# Reading an Interface: A Binder for a Frankia Polyketide Cyclase/Dehydrase and Lipid Transport Protein

Target, a polyketide cyclase/dehydrase and lipid transport protein from Frankia: MLDTTLEASLTIPRPPADVHAFMTTPDNWAAASPLTESIRGENTDRPATLGTTFVDVLRLGEAAMTVEVEWTVTRDEPGITWQIATDPPASSDPADGRVHVTLTYAYADSPLGTGSTLLTRVVRATYPGSAPLPLAYRDTFTNQAAANHFLAAMRDTMLARPRGMSTAIPRQG

Starting binder, a minibinder: MRVRFDADSDDPEVRLALELLREFIQQTVPFLAEQPADMTSRRRVVTDDGTEYTATVSGSPGDGDVDVTFRVRR

The predicted pose of the binder on its target:
Amino acid sequence: MLDTTLEASLTIPRPPADVHAFMTTPDNWAAASPLTESIRGENTDRPATLGTTFVDVLRLGEAAMTVEVEWTVTRDEPGITWQIATDPPASSDPADGRVHVTLTYAYADSPLGTGSTLLTRVVRATYPGSAPLPLAYRDTFTNQAAANHFLAAMRDTMLARPRGMSTAIPRQG
Amino acid sequence: MRVRFDADSDDPEVRLALELLREFIQQTVPFLAEQPADMTSRRRVVTDDGTEYTATVSGSPGDGDVDVTFRVRR
Repeated sequence: MLDTTLEASLTIPRPPADVHAFMTTPDNWAAASPLTESIRGENTDRPATLGTTFVDVLRLGEAAMTVEVEWTVTRDEPGITWQIATDPPASSDPADGRVHVTLTYAYADSPLGTGSTLLTRVVRATYPGSAPLPLAYRDTFTNQAAANHFLAAMRDTMLARPRGMSTAIPRQG
Repeated sequence: MRVRFDADSDDPEVRLALELLREFIQQTVPFLAEQPADMTSRRRVVTDDGTEYTATVSGSPGDGDVDVTFRVRR
């Protein structure tokens, strides 16, 4: 079994509350990132709070495939931290092949001063010990290049909006 | 950019860990070099024996430099 952690951080010139509101509104992921094909669920146009569930349809870029992930918000301290997890860990069945994933946002004051946020995103993925996932799926599901691109795209989209806007970008189609 | 680890291992888990870190560095360095603001990215892989393989890439937009570190901790 592999236990992998992907961490990325960047500075956003916005207060932690604004960063939290934008980053935790699932509709913003689909609007800002090419790695999210769609979001399904109720009230996905607002910050997801503790116990909320929604479906994230991820593009697996190298395979031209999609994977549906049901996320549950397992931690929510606005402006401090937020966590989602896949529900629950896959069974011990080797043929199941599912990956247990947690994704955590943490917000800290930026070294650049007040009104800026150091956003840290941590993704932890645990693979079943006896089930061989194809290397492409394991790497794609925990792909660090995708995580970096996602963060940069979300930052750029957030900064393109007027200050204080925390609502989702309108969906198209 | 191409990155190669000049390390041989018969352990498939170690080979997978090194391949994941190689791909991480190759994808991350050019991306962070293009970013308009500071960005740091880290990947850590832990094998069943508890060995930690960590790569960190840090970009600074002011000078275009990208720093890469690689660590193994047993």

The structures here, and every verdict on binding, are computed from modelled interfaces; nothing has been measured.

## Candidate 1: Leu20→Asn

Q: Would you keep the Leu20→Asn variant or drop it? Leu20 sits on the binder's helix and only grazes the target's Asp139.

A: Either way; predicted binding doesn't shift, and the parent stays as it is. Asn20 makes no lasting contact with the target, and the binder's Ser41 loses its hydrogen bond to target Gln144. The likely reason for the small effect is that Leu20 contributes little here, so there is little to lose.

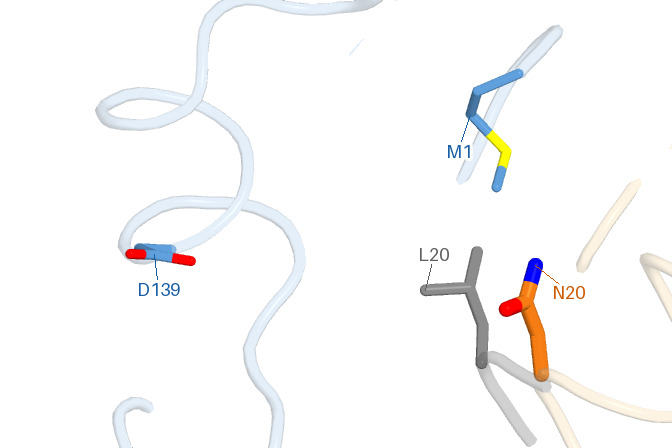
Close-up of Leu20→Asn, with the old side chain in gray, the new one in orange, and the target's Met1 and Asp139 in blue. Throughout, dashed lines are the polar contacts of just the one model drawn; the text counts only contacts that most of the models share.

## Candidate 2: Asp48→Tyr

Q: So if I introduce Asp48→Tyr, does binding go down? Asp48 lies in a loop after the binder's strand, where its side chain hydrogen-bonds to the backbone of the target's Met1.

A: Yes, it is predicted to drop, so the parent is kept. The model does not place Tyr48 reliably enough to read its contacts. A plausible reason is that Tyr, bulkier and without Asp's negative charge, cannot replace the small acid's bond to Met1.

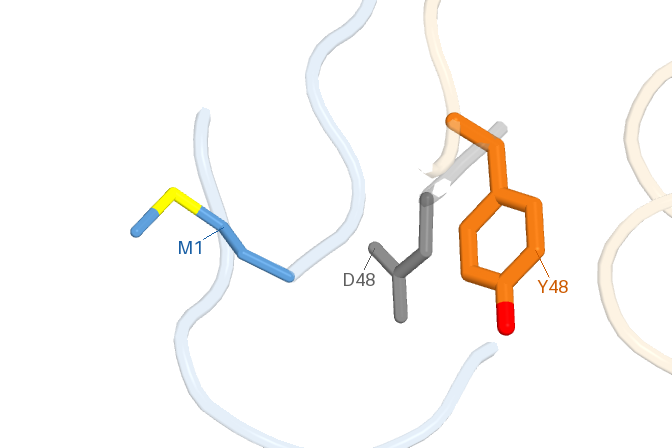
Close-up of Asp48→Tyr, with the target's Met1 drawn.

## Candidate 3: Leu20→Lys

Q: Is Leu20→Lys an upgrade? This returns to the helix position that only brushes target Asp139, now with a long, positively charged side chain.

A: No, more of a sidegrade: predicted binding is about the same, and the parent carries on. Lys20 has only slight contact with the target's Leu2 and Thr142, and no salt bridge to Asp139 appears. As with Asn, the replacement probably matters little because the side chain is barely engaged.

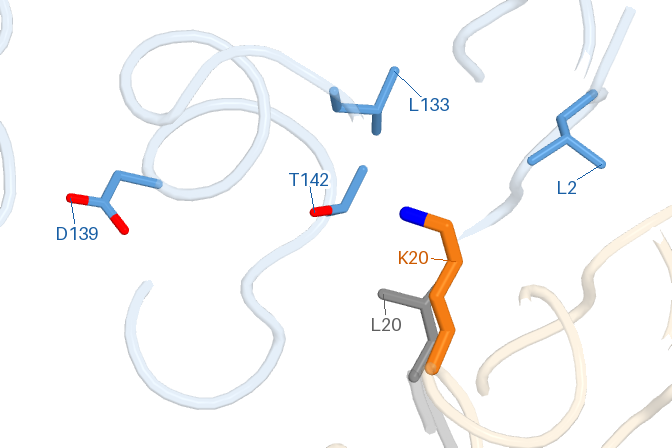
Close-up of Leu20→Lys, with the target's Leu2, Leu133, Asp139 and Thr142 drawn.

## Candidate 4: Leu16→His

Q: Hey, Leu16→His: good idea or bad idea for binding? Leu16, on the binder's helix, rests against the target's Leu135.

A: Neither, really. Predicted binding holds steady, and the parent is unchanged. His16 keeps no stable contact with the target, while the binder's Arg43 now packs against target Thr142. That new contact may offset the lost one, though the contacts alone cannot prove it.

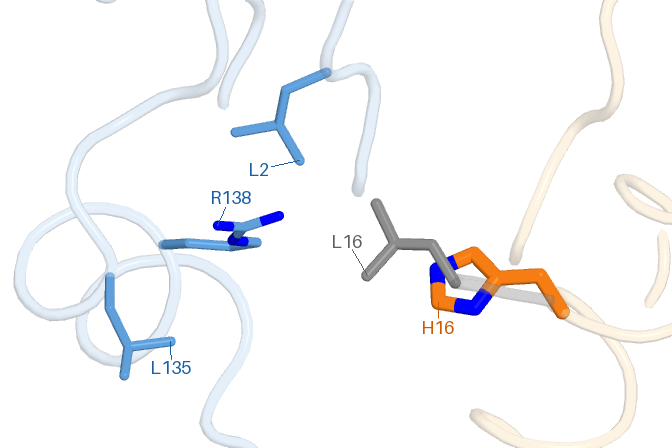
Close-up of Leu16→His, with the target's Leu2, Leu135 and Arg138 drawn.

## Candidate 5: Pro36→Arg

Q: What does Pro36→Arg do to the binder's affinity for the target? Pro36 is in the loop between helix and strand, in contact with the target's Arg155.

A: Nothing meaningful; predicted affinity holds steady, and the parent remains. Arg36 finds no lasting partner, which is unsurprising beside Arg155, since like charges repel. Elsewhere, the binder's Glu23 gains a salt bridge with target Arg138, which may make up for the loss.

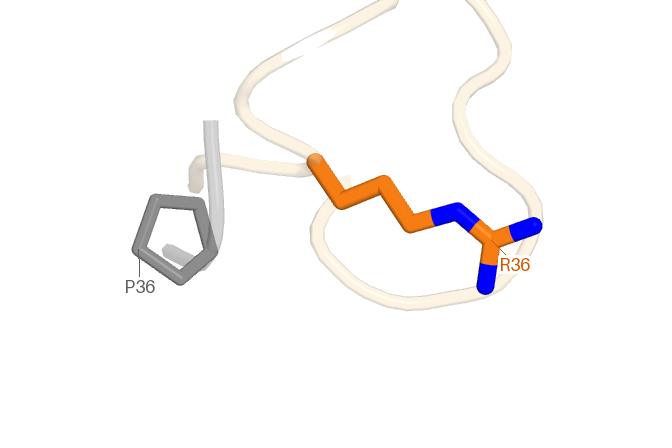
Pro36→Arg, with the old binder laid onto the new pose; no target residue is close enough to be drawn.

## Candidate 6: Met39→Gly

Q: Is the Met39→Gly variant worse at binding than the running best? Met39, on the binder's strand, packs against the target's Leu10, Asn148 and Leu151.

A: Yes, it is predicted to be worse, and the parent is retained. The placement of Gly39 is too uncertain to describe its contacts. Still, Gly has no side chain to fill the space Met occupied, so lost packing is the likely cause.

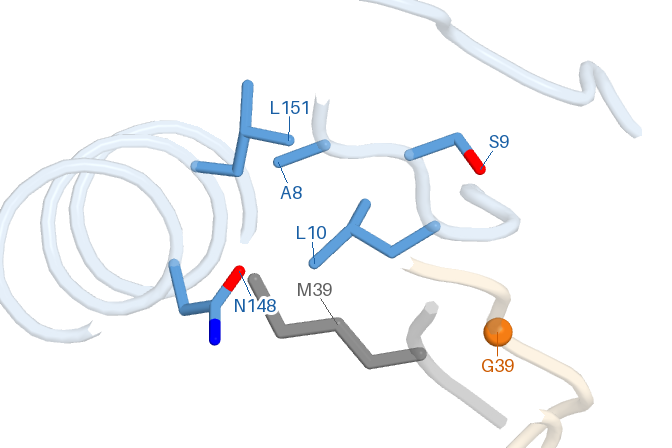
Close-up of Met39→Gly, with the target's Ala8, Ser9, Leu10, Asn148 and Leu151 drawn.

## Candidate 7: Gln35→Asp

Q: Would you keep the Gln35→Asp variant or drop it? Gln35 is a loop residue that hydrogen-bonds to the target's Arg155.

A: Either way; binding isn't predicted to shift, and the parent stays in place. Asp35 swaps the hydrogen bond for a salt bridge with the same arginine, and the binder's Arg43 gains packing on target Thr142. One polar link to Arg155 has probably just replaced another.

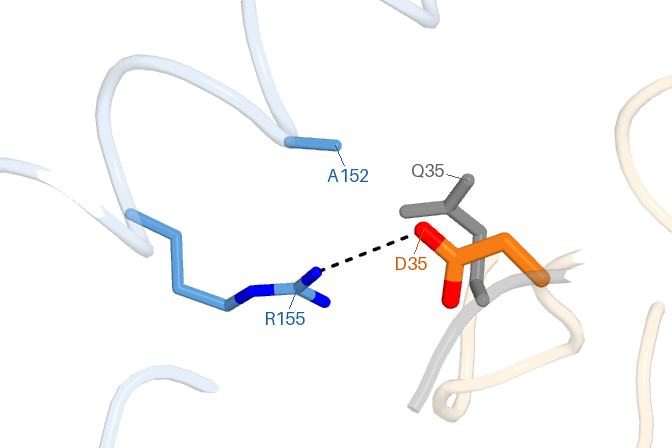
Close-up of Gln35→Asp, with the target's Ala152 and Arg155 drawn.

## Candidate 8: Arg43→Ala

Q: So if I introduce Arg43→Ala, does binding go down? Arg43, on the binder's strand, packs on the target's Leu6, forms a salt bridge with Asp139, and hydrogen-bonds to both the side chain and backbone of Thr142.

A: No, it is predicted to go up, and by a large margin. This candidate becomes the new parent. Ala43 itself only skims target Thr5 and Leu6. On the binder's helix, however, Glu19 and Glu23 now form salt bridges with target Arg138, and Leu20 packs on it. Removing a large, charged side chain may let the helix settle closer to that arginine, a gain that outweighs the lost bonds.

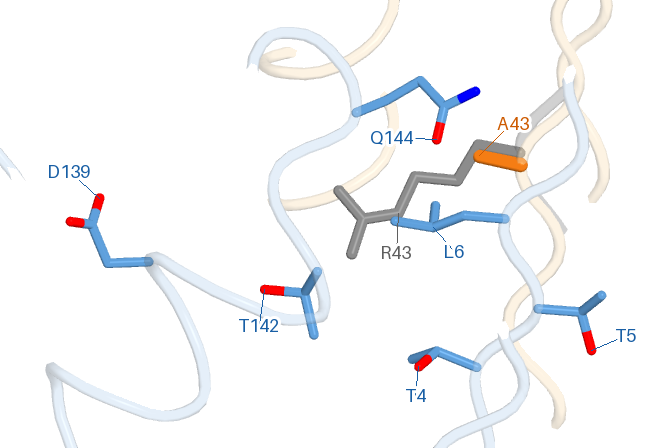
Close-up of Arg43→Ala, with the target's Thr4, Thr5, Leu6, Asp139, Thr142 and Gln144 drawn.

## Candidate 9: Ser41→Asn

Q: Is Ser41→Asn an upgrade? Ser41, on the binder's strand, hydrogen-bonds to the target's Gln144 and Asn148.

A: Yes, a predicted upgrade, and it becomes the parent, joining Ala43. Asn41 keeps both hydrogen bonds and adds packing on target Ala8 and Gln144. Binder Gln27 also bonds to the backbone of Gln144, and Asp38 forms a salt bridge with Arg155. In exchange, Leu20 stops packing on Arg138, Phe31 on Ala152, and Gln35 loses its bond to Arg155. The larger polar side chain probably fills this spot better while still satisfying its polar neighbors.

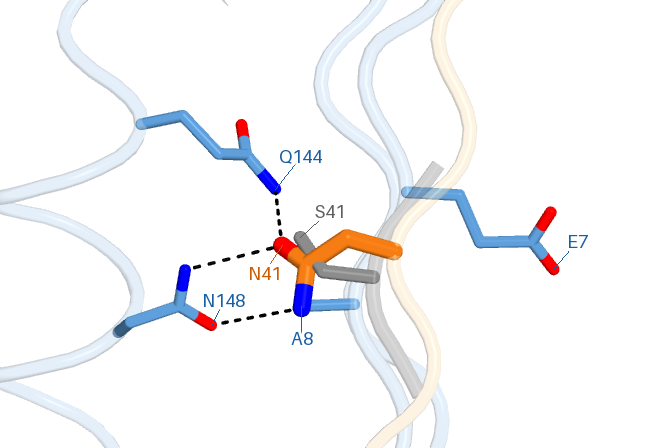
Close-up of Ser41→Asn, with the target's Glu7, Ala8, Gln144 and Asn148 drawn.

## Candidate 10: Thr47→Ile

Q: Hey, Thr47→Ile: good idea or bad idea for binding? Thr47, near the end of the binder's strand, lightly touches the target's Met1 and Leu2.

A: Neither, really. Predicted binding holds steady, and the parent is kept. Ile47 touches only Met1, and just as lightly. Extra greasy surface seems to add little where the side chain hardly meets the target.

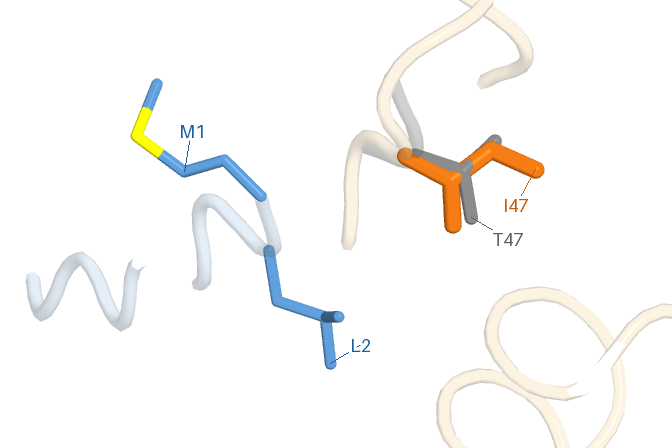
Close-up of Thr47→Ile, with the target's Met1 and Leu2 drawn.

## Candidate 11: Phe24→Ala

Q: What does Phe24→Ala do to the binder's affinity for the target? Phe24, on the binder's helix, packs on the target's Gln144.

A: It is predicted to lower it, and by a lot, so the parent stands. Ala24 scarcely reaches Gln144. Binder Leu20 regains packing on Arg138, but Asp38 loses its salt bridge with Arg155 and Asn41 its packing on Ala8. The missing aromatic bulk is the likeliest cause.

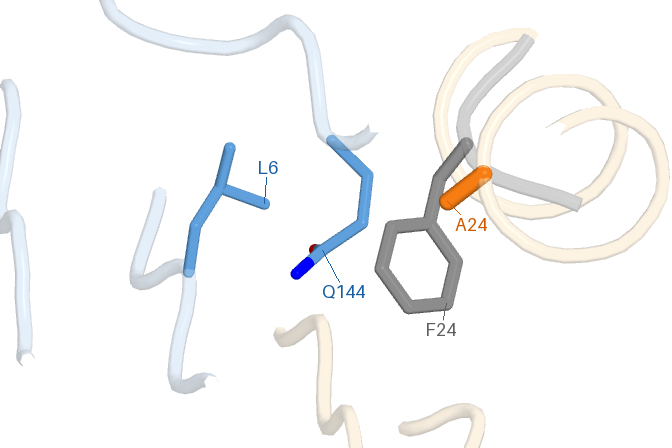
Close-up of Phe24→Ala, with the target's Leu6 and Gln144 drawn.

## Candidate 12: Phe24→Val

Q: Is the Phe24→Val variant worse at binding than the running best? The same Phe, packed on target Gln144, now gives way to a mid-sized, branched side chain.

A: Yes, far worse by prediction, and the parent is kept. Val24 still packs on Gln144, so that contact alone does not explain the drop. Like Ala, Val lacks the aromatic ring, which suggests that Phe's size and shape matter here.

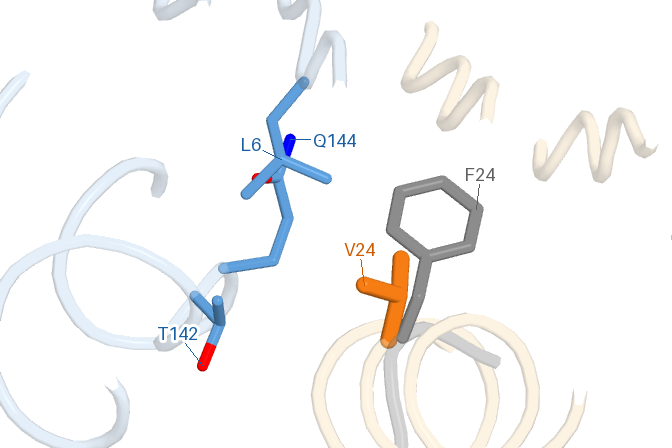
Close-up of Phe24→Val, with the target's Leu6, Thr142 and Gln144 drawn.

## Candidate 13: Leu20→Tyr

Q: Would you keep the Leu20→Tyr variant or drop it? In the current parent, Leu20 lightly touches the target's Leu2, Thr4, Arg138 and Thr142.

A: Drop it; predicted binding suffers, and the parent continues. Tyr20 does pack on target Thr4, Leu6 and Thr142. But binder Glu13 loses its packing on Leu2, and the salt bridges from Glu19 to Arg138 and Asp38 to Arg155 disappear. The bulky ring may gain its own contacts at its neighbors' expense.

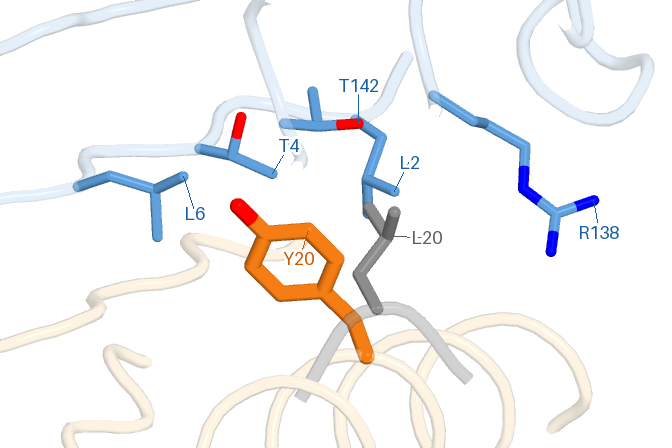
Close-up of Leu20→Tyr, with the target's Leu2, Thr4, Leu6, Arg138 and Thr142 drawn.

## Candidate 14: Ala43→Ser

Q: So if I introduce Ala43→Ser, does binding go down? Ala43, on the binder's strand, slightly touches the target's Thr5 and Leu6.

A: Yes, it is predicted to drop, and Ala43 stays in the parent. Ser43's side chain gains a hydrogen bond to the backbone of Thr5, yet Asp38 loses its salt bridge with Arg155 and Asn41 its packing on Ala8. The spot may simply disfavor a polar group, even a small one.

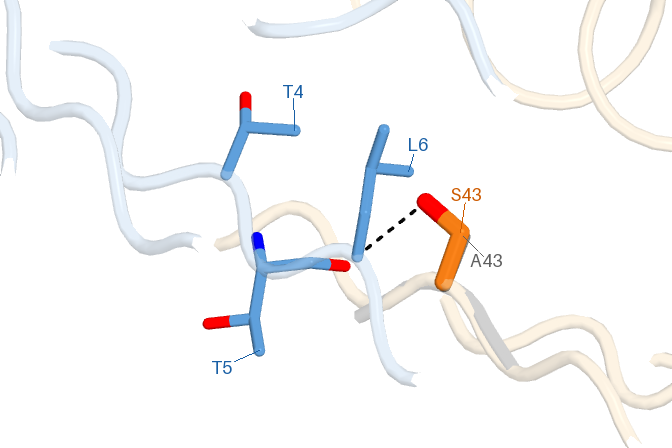
Close-up of Ala43→Ser, with the target's Thr4, Thr5 and Leu6 drawn.

## Candidate 15: Asn41→Thr

Q: Is Asn41→Thr an upgrade? Asn41 packs on the target's Ala8 and Gln144 and hydrogen-bonds to Gln144 and Asn148.

A: No, a predicted downgrade, so the parent keeps Asn41. Thr41 still packs on Ala8 but loses its other contacts. Gln27's bond to the Gln144 backbone and Asp38's salt bridge with Arg155 go too. Thr lacks Asn's amide group, which probably suits these polar neighbors better.

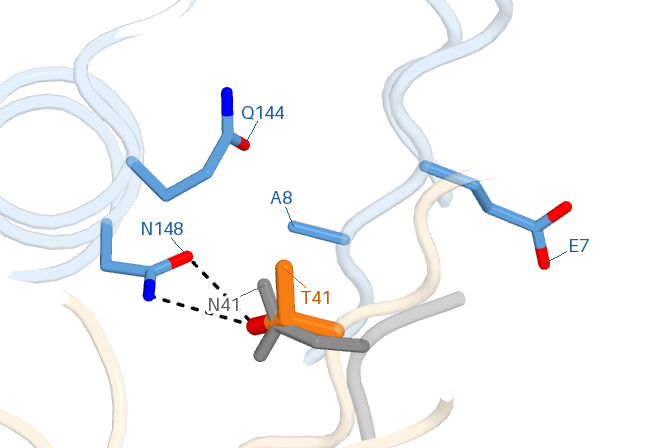
Close-up of Asn41→Thr, with the target's Glu7, Ala8, Gln144 and Asn148 drawn.

## Candidate 16: Leu16→Lys

Q: Hey, Leu16→Lys: good idea or bad idea for binding? In the current parent, Leu16 packs on the target's Leu2.

A: Neither, really. Predicted binding holds steady, and the parent is unchanged. Lys16 still packs on Leu2, and its side chain adds hydrogen bonds to the backbone of Pro128 and Ala131. Those bonds bring no visible benefit, perhaps because exposed charged groups pay a cost to leave water.

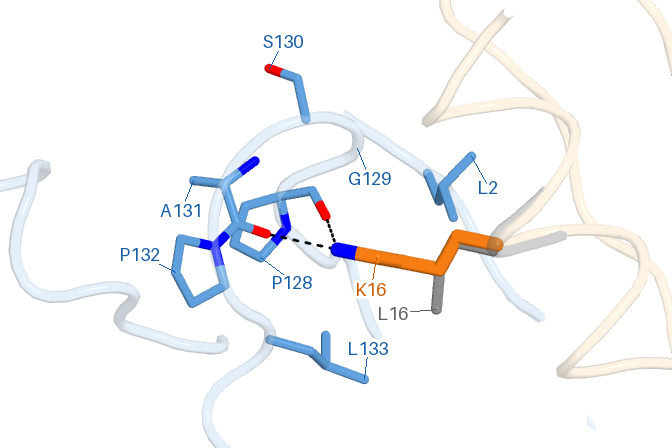
Close-up of Leu16→Lys, with the target's Leu2, Pro128, Gly129, Ser130, Ala131, Pro132 and Leu133 drawn.

## The best design and what this target wants

The overall best carries Arg43→Ala and Ser41→Asn, and is predicted to bind far better than the start: MRVRFDADSDDPEVRLALELLREFIQQTVPFLAEQPADMTNRARVVTDDGTEYTATVSGSPGDGDVDVTFRVRR

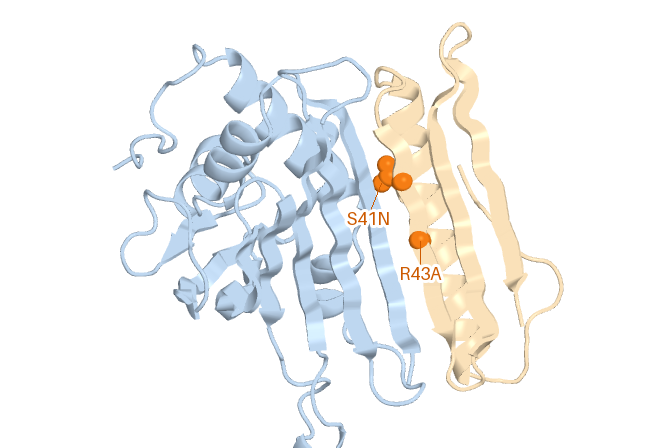
The whole final complex, with the target in pale blue, the binder in pale orange, and the side chains that differ from the start as orange spheres.

The predictions favor a binder that lays its strand along the target's edge strand and its helix near the target's Arg138 and Gln144. Position 24 wants Phe; both smaller, nonaromatic side chains cost heavily. Position 41 wants Asn, which beats Ser and Thr beside Gln144 and Asn148. Position 43 wants small, nonpolar Ala: Arg and Ser both do worse, despite making more hydrogen bonds.

Met39 and Asp48 are best left alone, given the predicted losses with Gly and Tyr, though neither variant's contacts could be read. Position 20 tolerates Asn and Lys in the starting design, but Tyr hurts in the later parent. Positions 16, 35, 36 and 47 accept the replacements tried.

Acids at 19, 23 and 38 suit the target's Arg138 and Arg155, and Arg42 pairs with its Glu7, though none of these four was varied. Avoid judging a replacement by its own new contacts alone: a bond gained at one position can accompany losses at others.